A methionine lies on a strand of the bacterial small ribosomal subunit protein uS9, in a site it shares with valines, tyrosines and several arginines. This protein is the target, and the binder is an 86-residue helical minibinder that meets it mainly through helices 1 and 4.

The target sequence: MADTTRGEYYYGMGRRKTAVARVRLFPSGDGSITINGKTAQNYFGQRDTHLAAVAAPLRALDLNNTSYTLTVRVVGGGASGQAGAIRHGLARALVRLNPDFKLALRKAGYLTRDPRMKERKKPGLKRARKAPQYTKR

The starting binder: SEEENRRTVEQLIDAVIELERAYDALDAAARGEATPEQLEEASPEEAAELERRILELVEQAKEEHARIFREILREMQEDYRERRAQ

Structure prediction before any mutation:
């Protein structure tokens, strides 16, 4: 039991399509990436595109050789959406670790919100609703 | 059934998203950085209600999802508590 997940960490929550990912980044780690209790390779099978997407923020910052450990909880969506959510959450965790990373990650597009997130926020609108719950019962 | 579980999981995801917003608003309010919208959302009582809602939905989900969402909630609470401590 490597205790690479017991030290300081930085977290980020990412969203892509209907997927949500919570990423914890441990700077004093061993380079491992665990998703829902499985290694990233076991979680995504042989899909190299998803594996590459998950690690892309580290590559964009030239941090491929770091020993960062990542732990991820992800739900919702399909594998493509989950990989994007994880990428988004990792990028946000990296900005918490070092705010100077923000410009590069934004230029690479890893801090951009899901394009389909309607600007609902302003609406209070939109959200407008919450939904409803006001089912009538 | 699979359809019922799918619906429950969607509700869980929505509740998790709302709880994250509530925690962000509470954190921003504590730092004096909350927008007016966040001030409306910065309610410890609503966050607690969302936590209870998540736990109720977890009881309706199939075990594999229930386990993951319990861990998500625990981690959200830990992340929030650590942020407020430092």
């Amino acid at each position: 039991m490597a205790d690479t997940t017991r030290g300081e960490y930085y977290y980020g929550m990412g969203r892509r399509k209907t997927a949500v990912a919570r990423v914890r980044l441990f700077p004093s780690g061993d380079g491992s990436i665990t998703i829902n209790g499985k290694t990233a390779q076991n979680y995504f099978g042989q899909r190299d595109t998803h594996l590459a997407a998950v690690a892309a923020p580290l590559r964009a910052l030239d941090l491929n050789n770091t020993s960062y450990t990542l732990t991820v909880r992800v739900v919702g969506g399909g594998a493509s959406g989950q990989a994007g959510a994880i990428r988004h959450g990792l990028a946000r965790a990296l900005v918490r670790l070092n705010p100077d990373f923000k410009l590069a990650l934004r230029k690479a597009g890893y801090l951009t919100r899901d394009p389909r997130m309607k600007e609902r926020k302003k609406p209070g609108l939109k959200r407008a609703r919450k939904a409803p719950q006001y089912t009538k019962r | 059934s699979e359809e019922e579980n799918r619906r429950t999981v969607e509700q869980l995801i929505d509740a998790v998203i709302e709880l994250e917003r509530a925690y962000d608003a509470l954190d921003a309010a504590a730092r004096g950085e909350a927008t007016p919208e966040q001030l409306e959302e910065a309610s410890p009582e609503e966050a607690a209600e969302l936590e209870r809602r998540i736990l109720e939905l977890v009881e309706q989900a199939k075990e594999e999802h229930a386990r993951i969402f319990r861990e998500i909630l625990r981690e959200m609470q830990e992340d929030y508590r650590e942020r407020r401590a430092q």

Every structure and effect described here comes from computational prediction, and none is measured. Each variant makes a mutation in the current lead, meaning the best binder so far.

What does E20N do to the interaction? In helix 1 of the binder, E20 rests against target M13 and forms a salt bridge with target R22. The mutation is predicted to loosen the interaction, and the starting design stays. The variant has no reliable placement on the target, so its contacts are unknown. Asparagine is shorter and uncharged, and in this background the lost salt bridge may be hard to make up.

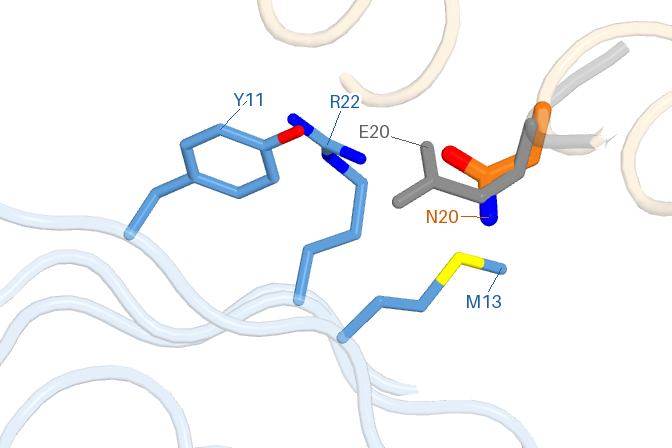
E20N is laid onto the earlier design's pose near target Y11, M13 and R22, with the old side chain gray, the new one orange and target residues blue. Dashes in these pictures mark polar contacts in a single prediction; only those that persist from model to model count as bonds in the text.

Does E75D damage the interface? Binder E75, in helix 4, lies against target R24 and R73, with a backbone hydrogen bond to the first and a salt bridge to the second. Yes, predicted binding suffers, and no trustworthy bound structure emerges. Aspartate keeps the charge but is one carbon shorter, which suggests that reach matters between these arginines.

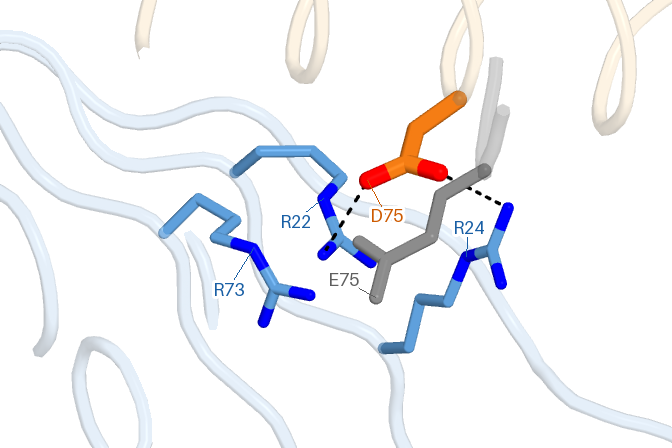
E75D is shown with target R22, R24 and R73.

Does V16Y make the binder hold the target better? V16, in helix 1, only grazes target M13. No, it is predicted to bind far worse. The model cannot settle on a position for the binder. A light contact need not mean spare room, and the tyrosine ring is probably too large for this spot.

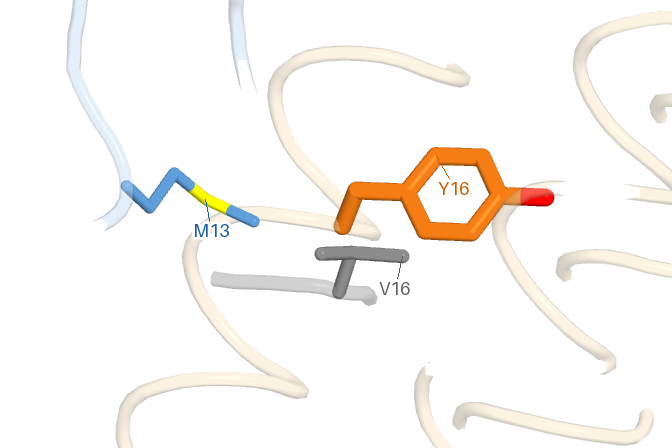
V16Y is shown beside target M13.

Is binding gained or reduced with I13A, which trims a helix 1 side chain that rests on target V20? Predicted binding is gained, by a large margin, and this variant becomes the current lead. A13 still touches target V20, but the binder shifts. Binder H65 now meets target V75, binder F69 meets target V20, and binder M76 meets target M13. In exchange, binder I72 leaves target V75 and binder E75 loses its backbone hydrogen bond to target R24. The smaller side chain plausibly lets both helices settle better onto the nonpolar patch.

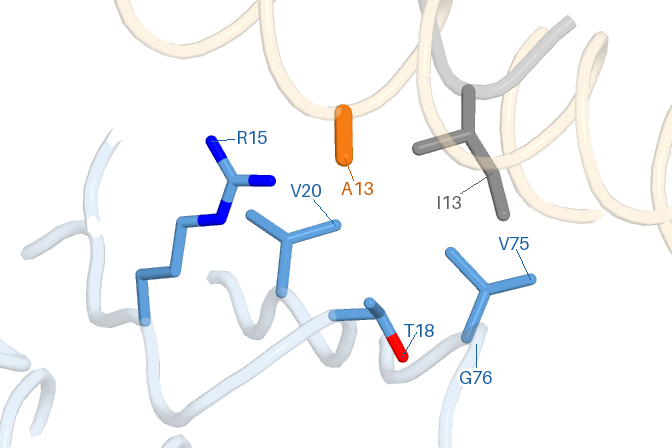
I13A is shown with target R15, T18, V20, V75 and G76.

Suppose V16L is introduced into the current lead, where V16 sits against target M13. What happens to binding? It is expected to weaken, so valine stays. Leucine also touches target M13, and the contacts alone do not explain the drop. Taken with the tyrosine result, it suggests that position 16 has little room for anything larger than valine.

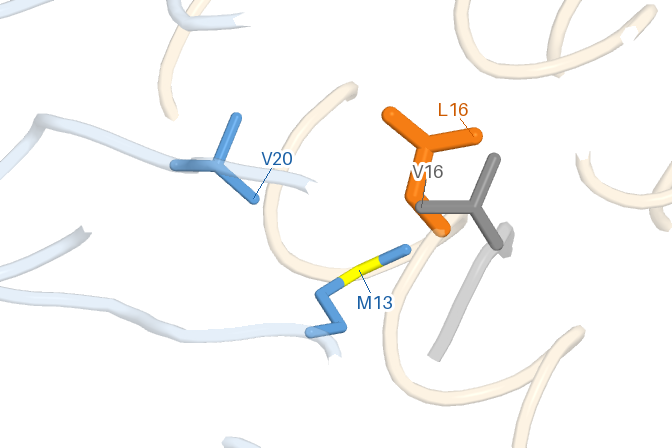
V16L is shown with target M13 and V20.

Is M76D tolerated without loss of affinity? Binder M76, in helix 4, lies across target M13 and R22. No, a great deal of predicted affinity is lost, and the binder has no dependable pose. An acid might seem a good partner for the arginine, but aspartate removes a long nonpolar side chain and probably puts a charge against the target's methionine.

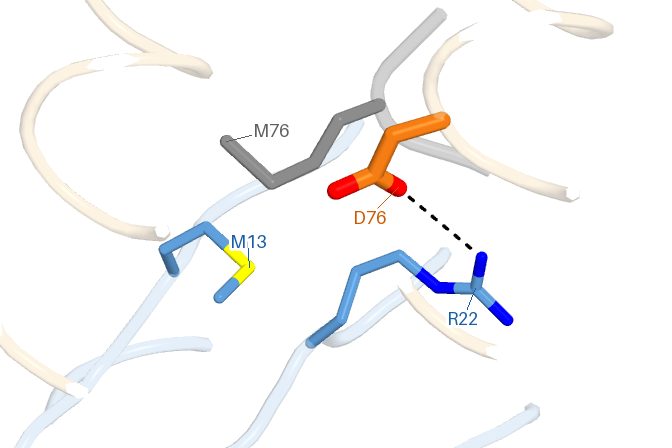
M76D is shown with target M13 and R22.

What does I68Y do to the interaction? I68, in helix 4, makes a hydrophobic contact with target V75. In the prediction, the interaction loosens sharply. No convincing complex forms, so the cause is uncertain, but a long ring with a polar tip may not fit where the compact isoleucine does.

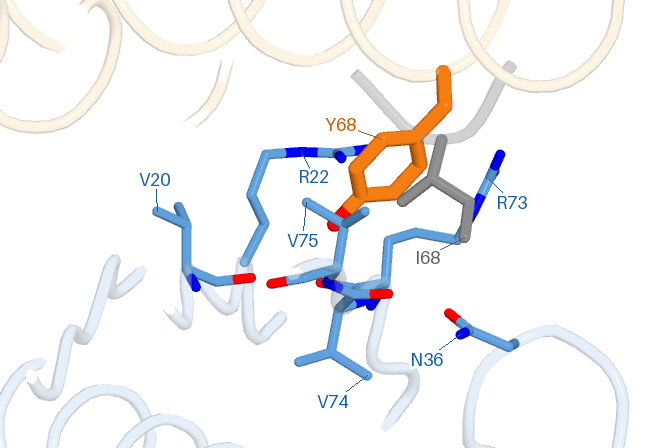
I68Y is shown with target V20, R22, N36, R73, V74 and V75.

Does H65P damage the interface? H65, in helix 4, leans on target V75. No, it benefits predicted binding, and the current lead now carries I13A/H65P. Proline only brushes target V75, and the binder moves. Binder E18 gains a salt bridge to target K126, while binder I17 leaves target M13 and binder E82 loses a hydrogen bond to target Y9. Proline restricts the backbone and may change how helix 4 sits, though the contacts give no clear explanation.

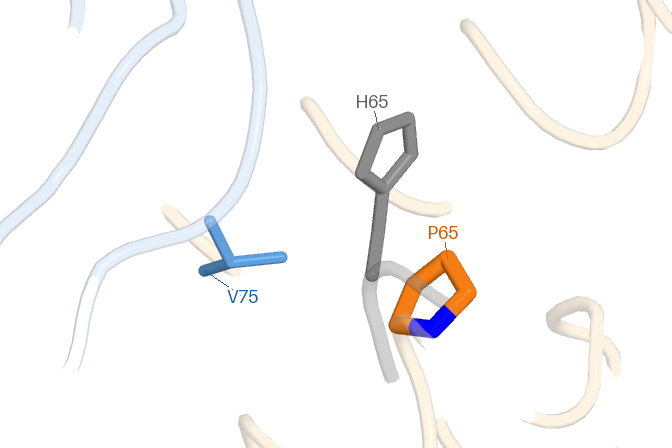
H65P is shown beside target V75.

Does F69W make the binder grip the target better? F69, in helix 4, spans target V20 and V75. No, modelled binding is far worse. Tryptophan touches both valines too, but the binder is displaced. Its A13 and I17 come off target V20 and pick up target R15 and M13, respectively, and the salt bridge to target K126 breaks. The larger ring seems to pry helix 1 out of place.

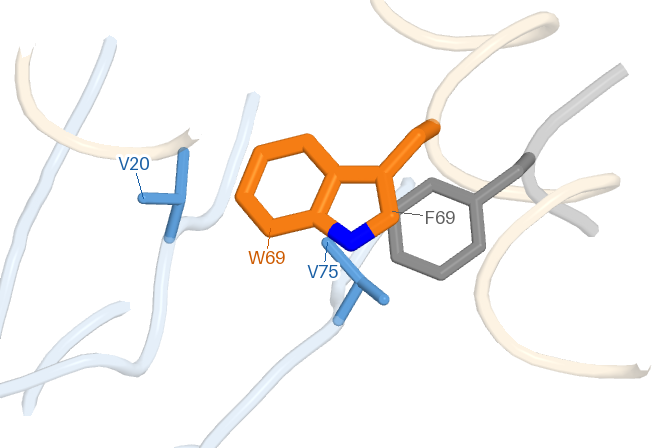
F69W is shown with target V20 and V75.

Is binding gained or reduced with I17L, at a helix 1 position that contacts target R15 and V20? It is reduced, according to the prediction. Leucine keeps both contacts and adds target M13, yet binder E20 loses its contact with target Y11 and its salt bridge to target R22. The bridge to target K126 also goes. Leucine branches farther from the backbone than isoleucine, and that shape may disturb its neighbors.

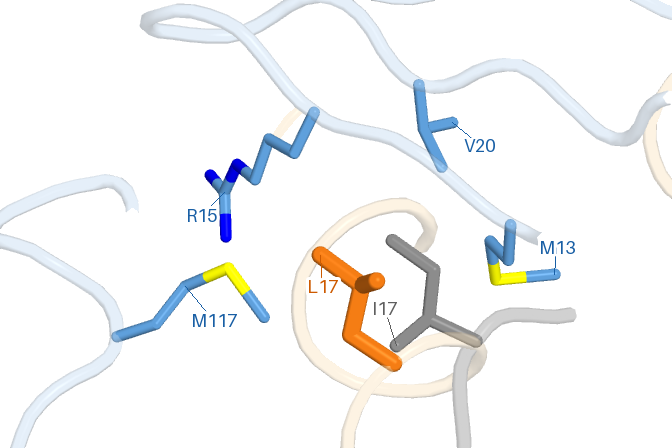
I17L is shown with target M13, R15, V20 and M117.

Suppose E20T is introduced, where E20 now touches target Y11 and M13 and pairs with target R22. What happens to binding? It is predicted to weaken. Threonine only skims target M13, and in the shifted pose binder R83 loses its hydrogen bond to target Y11 and binder E18 parts from target K126. This short, branched side chain probably cannot reach target R22.

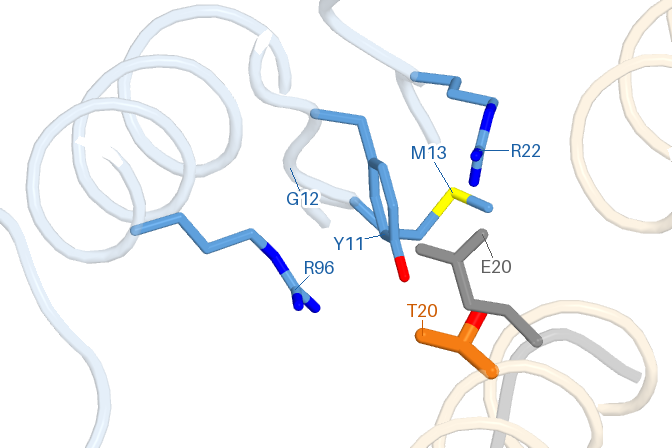
E20T is shown with target Y11, G12, M13, R22 and R96.

Is E10Q tolerated without loss of affinity? E10, in helix 1, rests on T18 in a target loop. Yes, predicted affinity is about the same, and with no gain the mutation is not carried forward. Glutamine keeps that contact, although the pose changes and the bridge to target K126 is lost. The two side chains are similar in size, so the charge appears dispensable here.

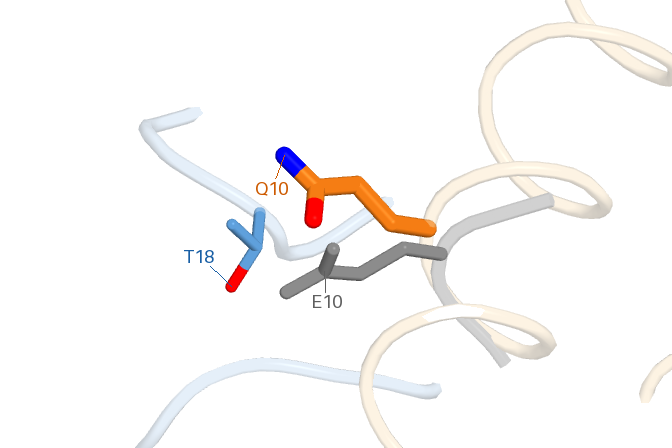
E10Q is shown beside target T18.

What does I72M do to the interaction? I72, in helix 4, lies along target R73. Nothing notable happens: the modelled interaction holds, and the current lead is unchanged. The binder shifts, and methionine reaches target M13 and R22 as well as R73. The cost of ordering a flexible side chain may offset the wider contact.

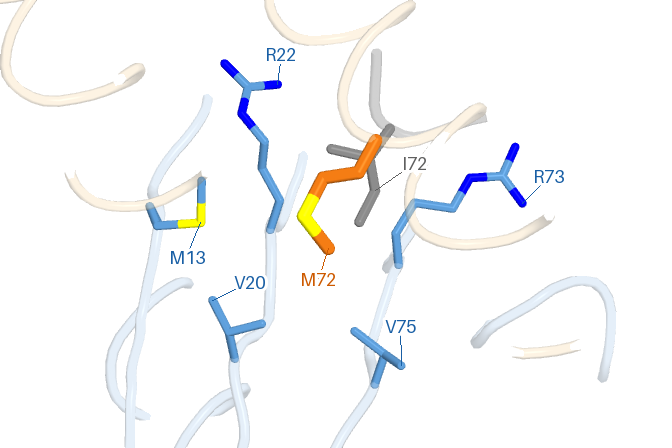
I72M is shown with target M13, V20, R22, R73 and V75.

Does E20N damage the interface when made in the I13A/H65P binder? Here E20 contacts target Y11 and M13 and has its salt bridge to target R22. No, predicted binding holds, though the variant does not replace the current lead. In a shifted pose, asparagine stays on target M13 and hydrogen bonds to target R22. The binder's E18 and R83 lose the same bonds as with threonine, so keeping hold of target M13 and R22 may be the difference. The same mutation hurts the starting design, which shows that an outcome can depend on the rest of the sequence.

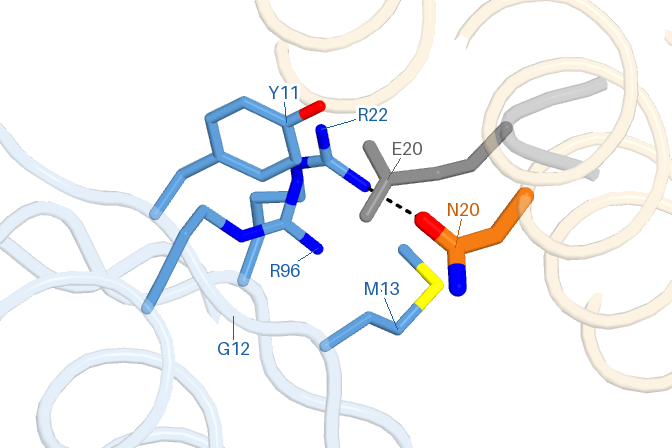
E20N is shown with target Y11, G12, M13, R22 and R96.

Does I17A, which shortens the helix 1 side chain touching target R15 and V20, make the binder bind better? No, computed binding stays about the same, and isoleucine is kept. The binder repositions, leaving alanine in only faint contact with target M13 and R15. Since alanine is tolerated and leucine is not, ill-fitting bulk seems to cost more here than missing bulk.

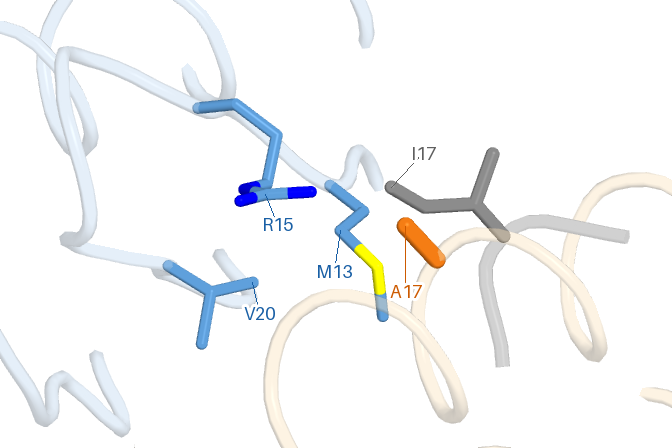
I17A is shown with target M13, R15 and V20.

Is binding gained or reduced with M76F, at the helix 4 position that covers target M13 and R22? Predicted binding is greatly reduced. Phenylalanine touches the same pair, but the pose changes and target R22 trades its salt bridge with binder E20 for one with binder E75. Binder E20 also leaves target Y11, and the bridge to target K126 is lost. With aspartate faring badly too, the position probably needs a side chain that is both nonpolar and pliable.

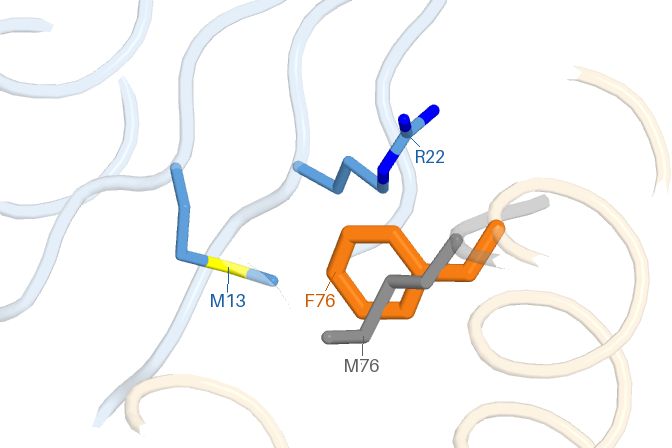
M76F is shown with target M13 and R22.

Suppose E37L is introduced in helix 2, where E37 touches K118 in a target loop. What happens to binding? Little change is predicted, and the current lead stands. Leucine contacts target R120 instead, and the bridge to target K126 disappears. This contact lies away from the main pair of helices and probably contributes little.

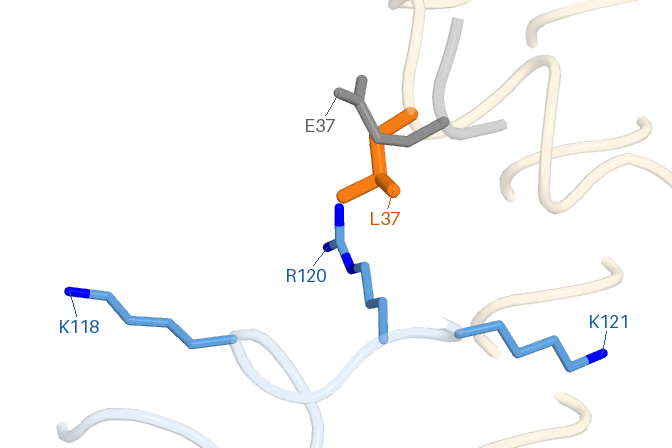
E37L is shown with target K118, R120 and K121.

Is E41A tolerated without loss of affinity? E41, in helix 2, has no consistent contact with the target. Yes, expected affinity is essentially unchanged, and the mutation is not kept. Alanine makes no lasting contact either, which is the likely reason. The pose shifts and binder E18 again loses target K126, with no evident penalty.

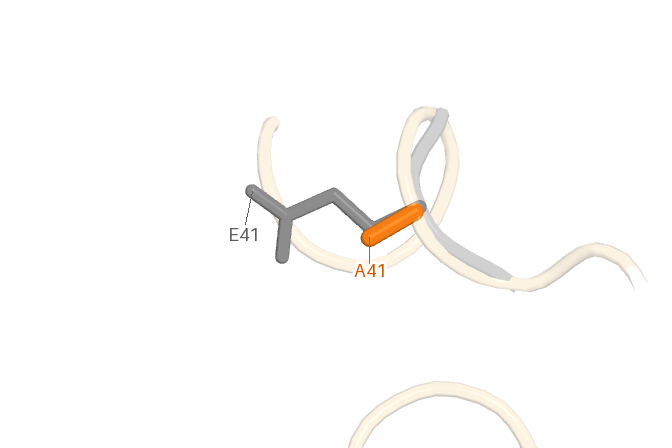
E41A is shown with the old binder laid onto the new pose and no target residue close enough to be drawn.

The best design overall is I13A/H65P, which has a confidently modelled interface and is predicted to bind far better than the starting design.

Its sequence: SEEENRRTVEQLADAVIELERAYDALDAAARGEATPEQLEEASPEEAAELERRILELVEQAKEEPARIFREILREMQEDYRERRAQ

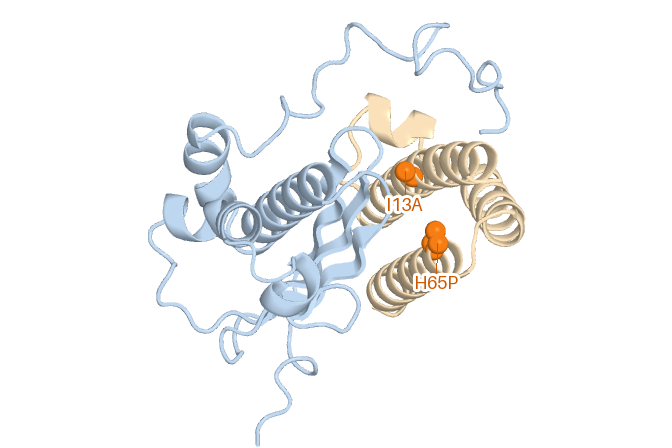
The whole final complex is shown with the target pale blue, the binder pale orange and the side chains changed by I13A/H65P as orange spheres.

The predictions favor a binder that covers target M13, V20 and V75 with closely fitted nonpolar side chains. On binder helix 1, that means a small alanine at 13, valine rather than anything larger at 16, and isoleucine or alanine at 17. On helix 4, it means proline at 65, isoleucine at 68, phenylalanine at 69 and a flexible methionine at 76, while 72 accepts isoleucine or methionine.

Around that patch, the predictions favor polar side chains that reach the target's arginines. Binder position 75 does better with glutamate than aspartate beside target R24 and R73. Binder position 20 suits glutamate, or asparagine in the improved background, to engage target R22. Binder D24, E71, E78 and D79 also form modelled salt bridges, though no variant tests them. Binder positions 10, 37 and 41 tolerate the changes tried, and the bridge to target K126 appears optional.

The changes to avoid are larger rings at binder positions 16, 68, 69 and 76, leucine at 16 or 17, threonine at 20, and aspartate at 75 or 76. On this surface, the predictions favor side chains that let the helices sit well over those that simply add bulk or contacts.